# Reshaping a helical minibinder against a HIT domain-containing protein

The binder covers a patch near the N-terminus of its target, a HIT domain-containing protein. A short helix with hydrophobic side chains runs into a loop bearing methionine, proline and histidine, with other loops on either side.

Target sequence: MAGDPNEKTIFDKIVSGEMPSHKVYEDERVLAFKDVNPKAPTHILIIPKNKDGLSQLRLAQAPQHVELLGHLMCAIAKIAHEQNLGDYRIVINDGPGAGQSVYHLHAHLLAGRPLGWPPG

Starting binder, 67 residues: HLSEEEKQQLIGDFQFAYNMMMSFFEEFVEAIEEDPEGAAKALEKFLKMYKVFEEIKEDVEEKLLNQ

Predicted structure:
């Protein structure tokens, strides 16, 4: 498990505007911005603005995180519709073995090409 | 003493900041010949990111290299 799940991360600097990004979507609870090393023609990262202890998905608890996680999924669907993405895939990596490097919950939204199976 | 997980988080943040900074530099390079206003904006973003990168570098030095 990563250290303090409430510790600030680089993503907090993106949320505050201290660090510039190519924003795609923002509301009161989530922020979405383009990944700078895209793995598909569309590659967007979607994050909660307040991490609320979610350094990793494995730390999610009901009922504490249910509303935030539901909101995150709905925001992804809204982004996909607004961007006319058609078919897409969502990836959440949990832990270094799955490729997680920033310990602030984030979803990858991938679209714009056929996506392989298996996904790894 | 940092745990291995805390070290991984700091290194991950460092790598992410580096990648963002270099992405804005690449935008600058791509724009310089035909879009000088776009190039100036990209350079400004690069310099803003450089300040963030230096802050993380100091954190790395303090937490990972200095004891």
């Amino acid at each position: 498990m990563a250290g303090d799940p409430n510790e600030k991360t680089i993503f907090d600097k993106i949320v505050s505007g201290e660090m510039p990004s190519h924003k795609v979507y923002e509301d009161e609870r989530v922020l979405a911005f383009k990944d700078v090393n895209p793995k598909a023609p569309t590659h967007i990262l979607i994050i909660p603005k307040n991490k609320d202890g979610l350094s990793q998905l494995r730390l999610a608890q009901a009922p504490q995180h249910v509303e935030l996680l539901g909101h995150l999924m709905c925001a992804i669907a809204k982004i996909a519709h607004e961007q006319n993405l058609g078919d897409y895939r969502i990836v959440i990596n949990d832990g270094p073995g799955a490729g997680q490097s920033v310990y602030h919950l984030h979803a990858h939204l991938l679209a714009g090409r056929p996506l392989g199976w298996p996904p790894g | 003493h940092l745990s291995e997980e805390e070290k991984q988080q700091l290194i991950g943040d460092f790598q992410f900041a580096y990648n963002m900074m270099m992405s804005f530099f690449e935008e600058f390079v791509e724009a310089i010949e035909e879009d000088p206003e776009g190039a100036a904006k990209a350079l400004e973003k690069f310099l803003k990111m450089y300040k963030v990168f230096e802050e993380i570098k100091e954190d790395v030095e303090e937490k990972l290299l200095n004891q």

The binder lays its first helix across this patch, while its second meets the edge around target Pro20. All structures and outcomes here are computed, so they are plausible but experimentally untested. Each variant is built on and compared with the incumbent, the best design so far.

## D13V, F24M, K48Q and E55N

Together, D13V, F24M, K48Q and E55N are predicted to destabilize the complex. No reliable pose emerges, so the new contacts are unknown. The mutations remove binder Asp13, which hydrogen-bonds to the backbone of target Ile10, and binder Glu55, which pairs with target Lys13, but neither can be singled out.

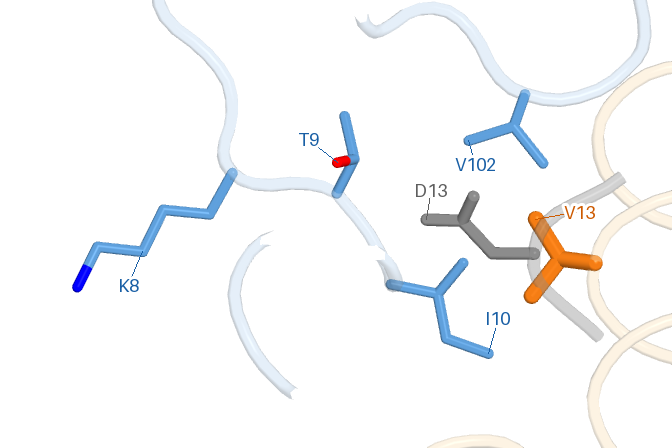
D13V near target Lys8, Thr9, Ile10 and Val102, with the old side chain gray, the new one orange and target residues blue. Here and below, any dashes link polar atoms that lie close in one sampled model; only those that persist from model to model count as bonds in the text.

## M49A

The M49A variant is predicted to bind far better and becomes the incumbent. In the second helix, binder Met49 lay against target Met19 and Pro20, whereas alanine touches only Met19. Binder Ala17 now reaches target Ile10, and binder Phe16 trades target Met19 for Leu45. Removing bulk may let the helices settle more comfortably.

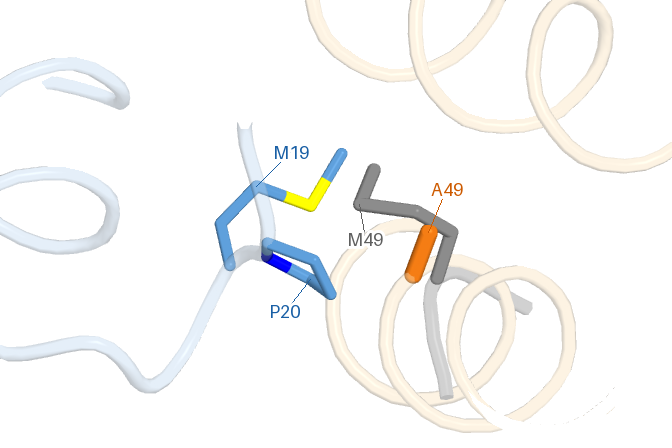
M49A beside target Met19 and Pro20.

## N19S, M20W and F24T

Combining N19S, M20W and F24T gives a variant predicted to bind worse. Binder Ser19 hydrogen-bonds to target Asn37, and binder Trp20 spreads over target Ile14, Met19, Phe33 and Val36. However, binder Thr24 gives up the phenylalanine's hold on target Pro20, Ser21 and His22, a loss that may outweigh the gains.

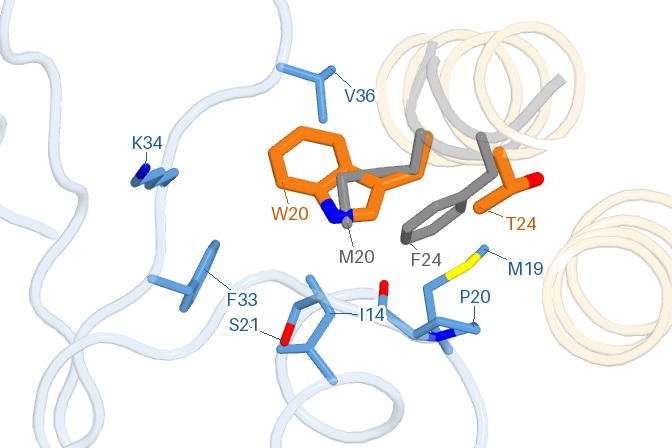
M20W and F24T with target Ile14, Met19, Pro20, Ser21, Phe33 and Val36.

## E5A, F16I and A49T

E5A, F16I and A49T are predicted to destabilize the complex. Binder position 5 shifts from target Met1 to Ala2. Binder Ile16 keeps target Ile10, Phe11 and Val102 but loses Phe33 and Leu45. Binder Thr49 adds contact with target Pro20, though it restores bulk where trimming helped. The individual effects cannot be separated.

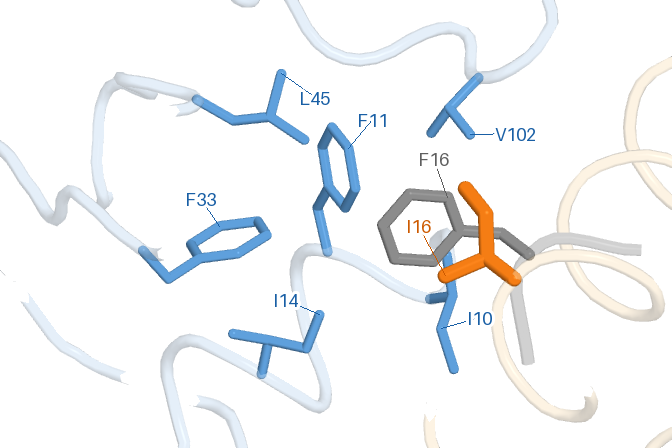
F16I among target Ile10, Phe11, Phe33, Leu45 and Val102.

## D13E, F16Y, K45E and A49L

With D13E, F16Y, K45E and A49L, the binder is predicted to bind far worse. The model cannot place it with confidence. Lengthening binder Asp13, adding a hydroxyl in a hydrophobic site, reversing a charge beside target Pro20 and enlarging binder Ala49 could each contribute.

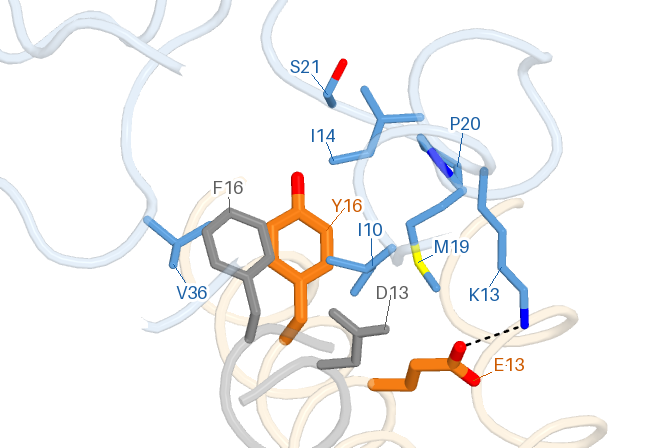
F16Y and D13E with target Ile10, Lys13, Ile14, Met19 and Val36.

## Q8E, F16L, A17N and M20L

The set Q8E, F16L, A17N and M20L is predicted to destabilize the complex greatly. Binder Glu8 meets target Pro96, but binder Leu16 retains only target Ile10 and Phe11, and binder Leu20 loses target Val36. Binder Asn17 moves from target Ile10 to Met19. Its polar amide may be ill suited to these greasy neighbors.

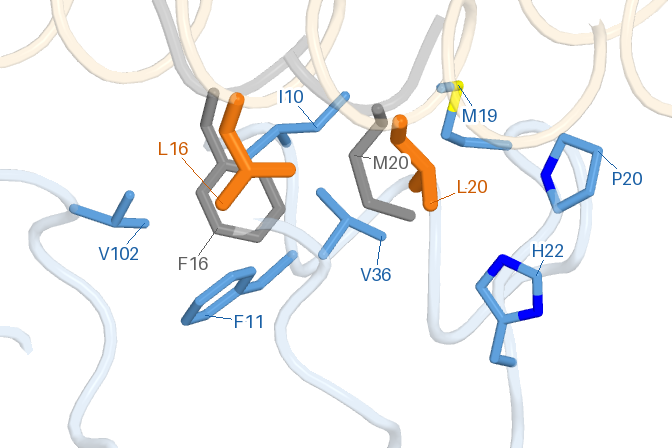
F16L and M20L with target Ile10, Phe11, Met19, Val36 and Val102.

## G12A, F16I and L64I

G12A, F16I and L64I are predicted to stabilize the complex, and all are carried forward. Binder Ala12 rests on target Ser101, which glycine only grazed, and binder Gln9 gains a hydrogen bond to the backbone of target Tyr103. Binder Ile16 touches only target Ile10, and binder position 64 remains off the interface. The aromatic ring at binder position 16 appears dispensable here.

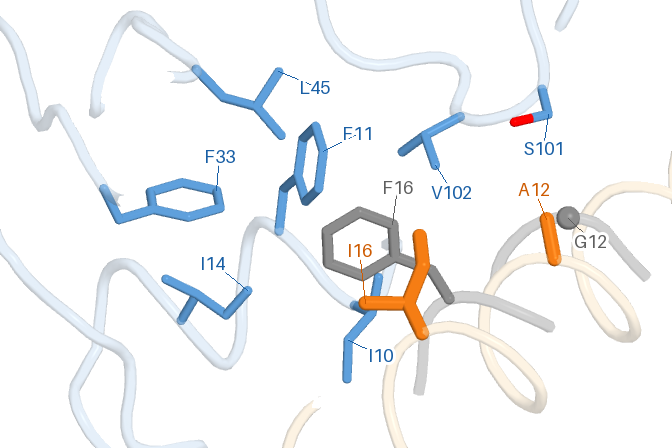
F16I and G12A with target Ile10, Phe11, Phe33, Leu45, Ser101 and Val102.

## A49N

A49N is predicted to bind worse. The binder's asparagine exchanges alanine's packing against target Met19 for a hydrogen bond to the backbone of target Pro20. That bond may not repay the cost of fitting a larger group and stripping it of water.

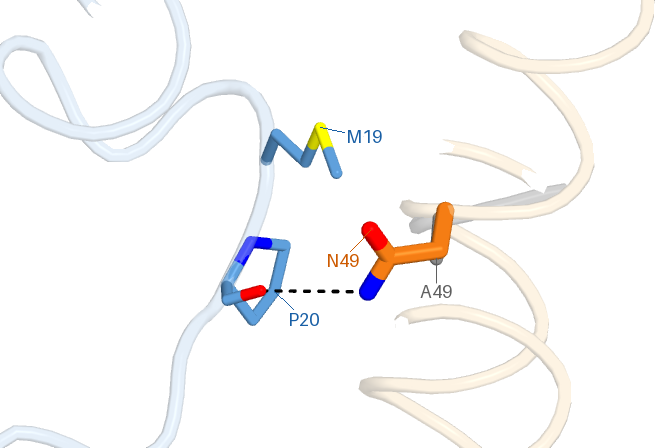
A49N beside target Met19 and Pro20.

## A12G

Reverting to glycine with A12G is predicted to destabilize the complex. Binder position 12 again just brushes target Ser101. This isolates the alanine as useful, probably because its methyl group fills a small gap and it favors a helix more than glycine does.

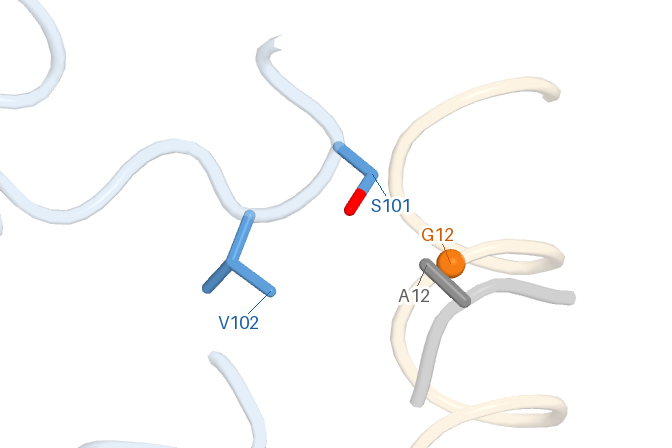
A12G beside target Ser101 and Val102.

## E6Q, I11L, M20I and E27L

The variant carrying E6Q, I11L, M20I and E27L is predicted to bind better and takes over as incumbent. Binder Ile20 keeps target Met19 and Val36 while releasing Ser21. Binder Gln6 removes a negative charge near target Glu7, possibly easing repulsion. Binder Leu27 forfeits glutamate's hydrogen bond to target His22, and binder position 11 stays out of contact. No one mutation can claim the gain.

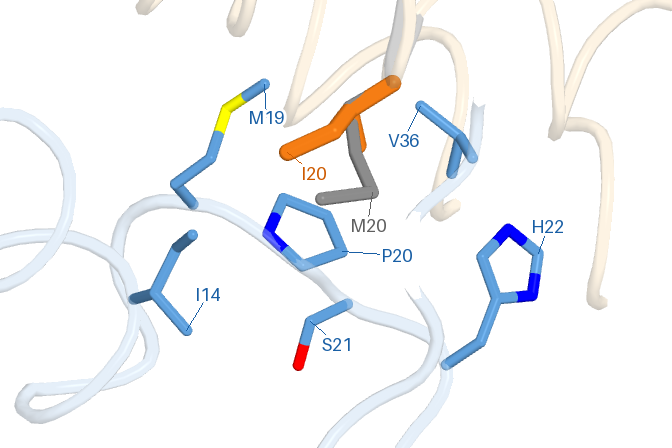
M20I with target Ile14, Met19, Ser21 and Val36.

## I16V, N19M, F24N and E55Y

I16V, N19M, F24N and E55Y together are predicted to bind far worse. Binder Val16 still touches target Ile10, binder Met19 leans on target Asn37, and binder Tyr55 makes no lasting contact. Binder Asn24 hardly reaches the loop that phenylalanine covered, and binder Ser23 loses its hydrogen bond to target His22. Losing the ring is again a plausible cause.

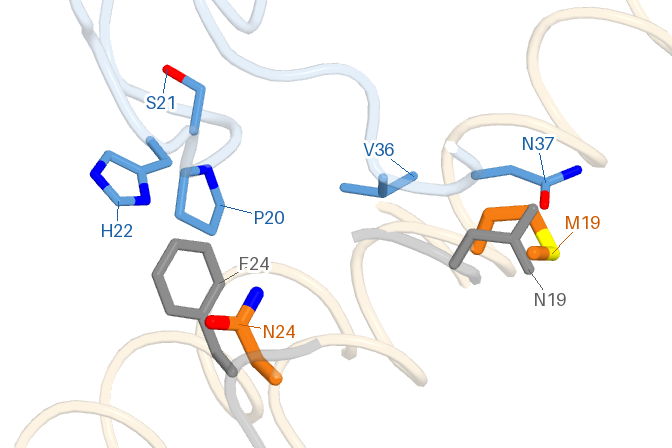
F24N and N19M with target Pro20, Ser21, His22, Val36 and Asn37.

## E5Q, Q8R and F46Y

E5Q, Q8R and F46Y leave predicted binding essentially unchanged, and the incumbent stays. Binder Gln5 adds a hydrogen bond to the backbone of target Ala2 and contact with Tyr103, while binder positions 8 and 46 remain clear of the target. Bonds to a probably flexible terminus may be worth little.

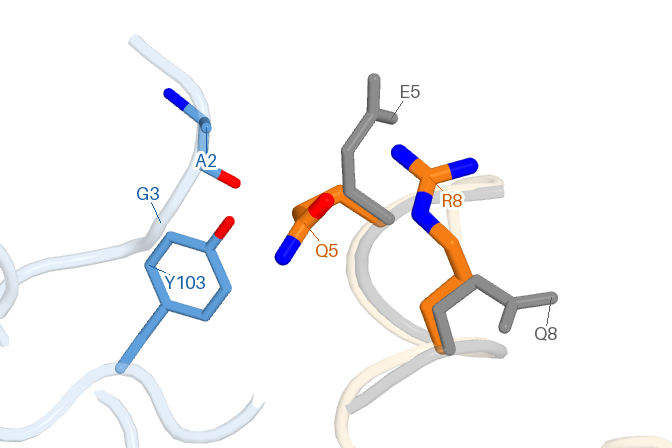
E5Q and Q8R near target Ala2, Gly3 and Tyr103.

## D13K

On its own, D13K is predicted to destabilize the complex severely. Binder Asp13 sat against target Thr9 and Ile10 and hydrogen-bonded to the Ile10 backbone, whereas lysine only skims target Lys8 and Ile10. The hydrogen bonds of binder Gln9 and Ser23 also disappear. A short carboxylate probably suits the exposed backbone NH at the start of the target helix, where lysine cannot accept a bond.

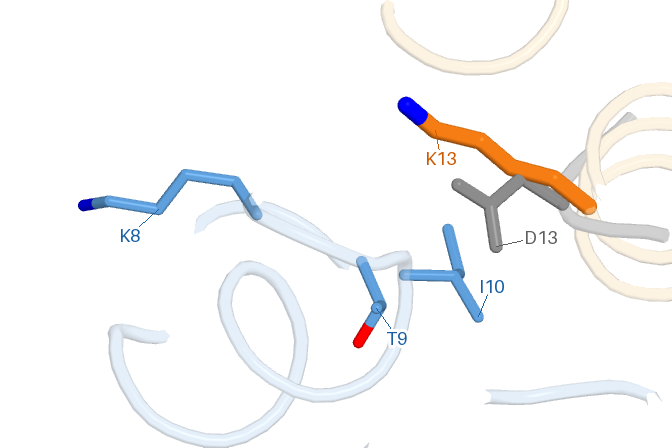
D13K beside target Lys8, Thr9 and Ile10.

## Q6R, S23Q and K48R

Q6R, S23Q and K48R yield a variant predicted to bind worse. Binder Arg6 forms a salt bridge with target Glu7, and binder Arg48 preserves lysine's contacts with target Gly17 and Pro20. Binder Gln23, however, loses serine's hydrogen bond to target His22 and most of its contact with Val36, suggesting that a short side chain fits better.

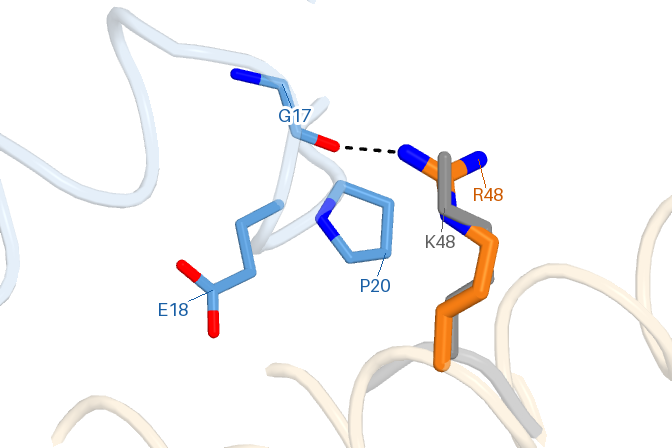
K48R beside target Gly17, Glu18 and Pro20.

## F14K

F14K has no clear effect on the predicted stability of the complex and is not kept. Neither side chain at this first-helix binder position engages the target, which likely explains why so drastic a swap is tolerated.

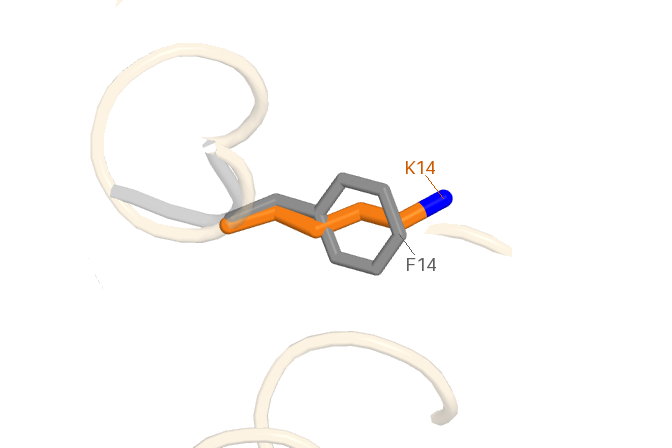
F14K, with no target residue near enough to show.

## E58Q

Predicted binding is about the same with E58Q, so the incumbent stands. The mutation removes a charge from the binder's second helix, but neither glutamate nor glutamine has a steady target partner.

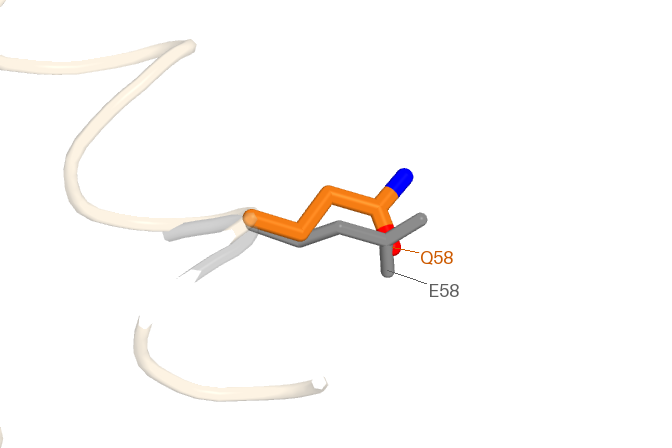
E58Q, with no target residue in range.

## D13P, S23L and F24W

D13P, S23L and F24W are predicted to destabilize the complex substantially. Binder Pro13 loses the hydrogen bond to target Ile10 and may distort its own helix. Binder Leu23 and Trp24 both lose target His22, although the tryptophan still covers Pro20 and Ser21. Separate attachment points thus weaken at once.

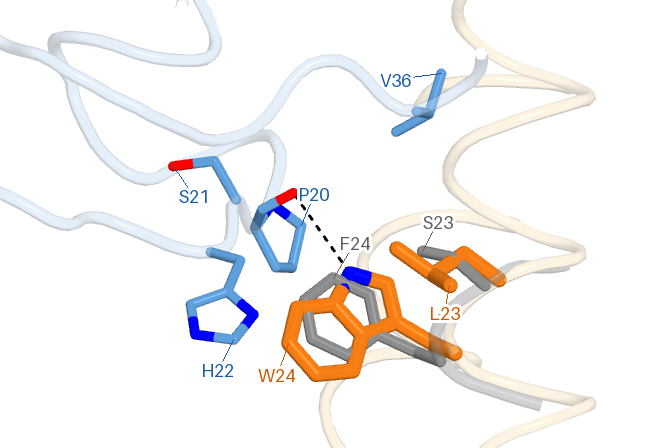
F24W and S23L with target Pro20, Ser21, His22 and Val36.

## K57R

K57R is predicted to bind about as well as the incumbent and is not adopted. It preserves a positive charge on the binder's second helix, where neither residue makes lasting contact with the target.

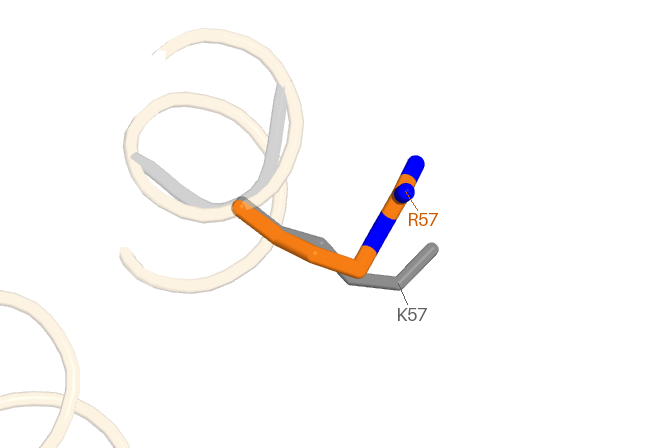
K57R, with no target residue close by.

## A49P

The A49P variant is predicted to bind far worse. The binder's proline still touches target Met19 and Pro20, as alanine does, but binder Lys45 loses target Pro20 and binder Val52 loses target Lys13. Lacking a backbone NH, proline probably bends the second helix and displaces these neighbors.

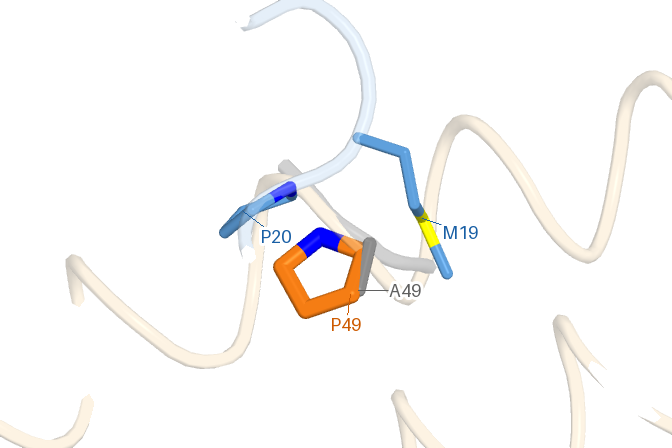
A49P beside target Met19 and Pro20.

## What this target wants

The best design carries E6Q, I11L, G12A, F16I, M20I, E27L, M49A and L64I. It has a confidently modelled interface and is predicted to bind far better than the starting binder.

Final sequence: HLSEEQKQQLLADFQIAYNIMMSFFELFVEAIEEDPEGAAKALEKFLKAYKVFEEIKEDVEEKILNQ

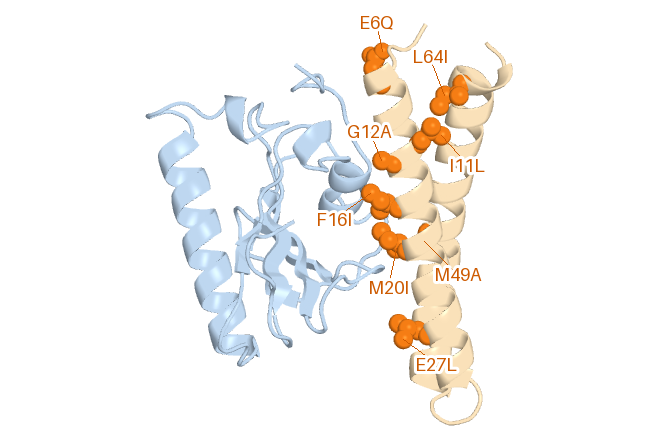
The final complex, with the target pale blue, the binder pale orange and side chains that differ from the start as orange spheres.

The predictions favor aspartate at binder position 13, bonded to the backbone of target Ile10, and alanine at binder positions 12 and 49, against target Ser101 and Met19 respectively. Single mutations support each choice.

Evidence from combined mutations is less direct. It favors moderately sized hydrophobic residues, such as isoleucine, at binder positions 16 and 20, facing target Ile10, Met19 and Val36. It also favors binder Ser23 bonded to target His22, and binder Phe24 across target Pro20 to His22. Binder Gln9, Lys45, Lys48 and Val52 complete the rim.

The predictions argue against replacing binder Asp13 or Phe24, enlarging binder positions 23 or 49, and putting glycine at 12 or proline within the contacting helices. Extra hydrogen bonds or salt bridges do not by themselves improve predicted binding, and the mutations tried alone away from the interface make little difference.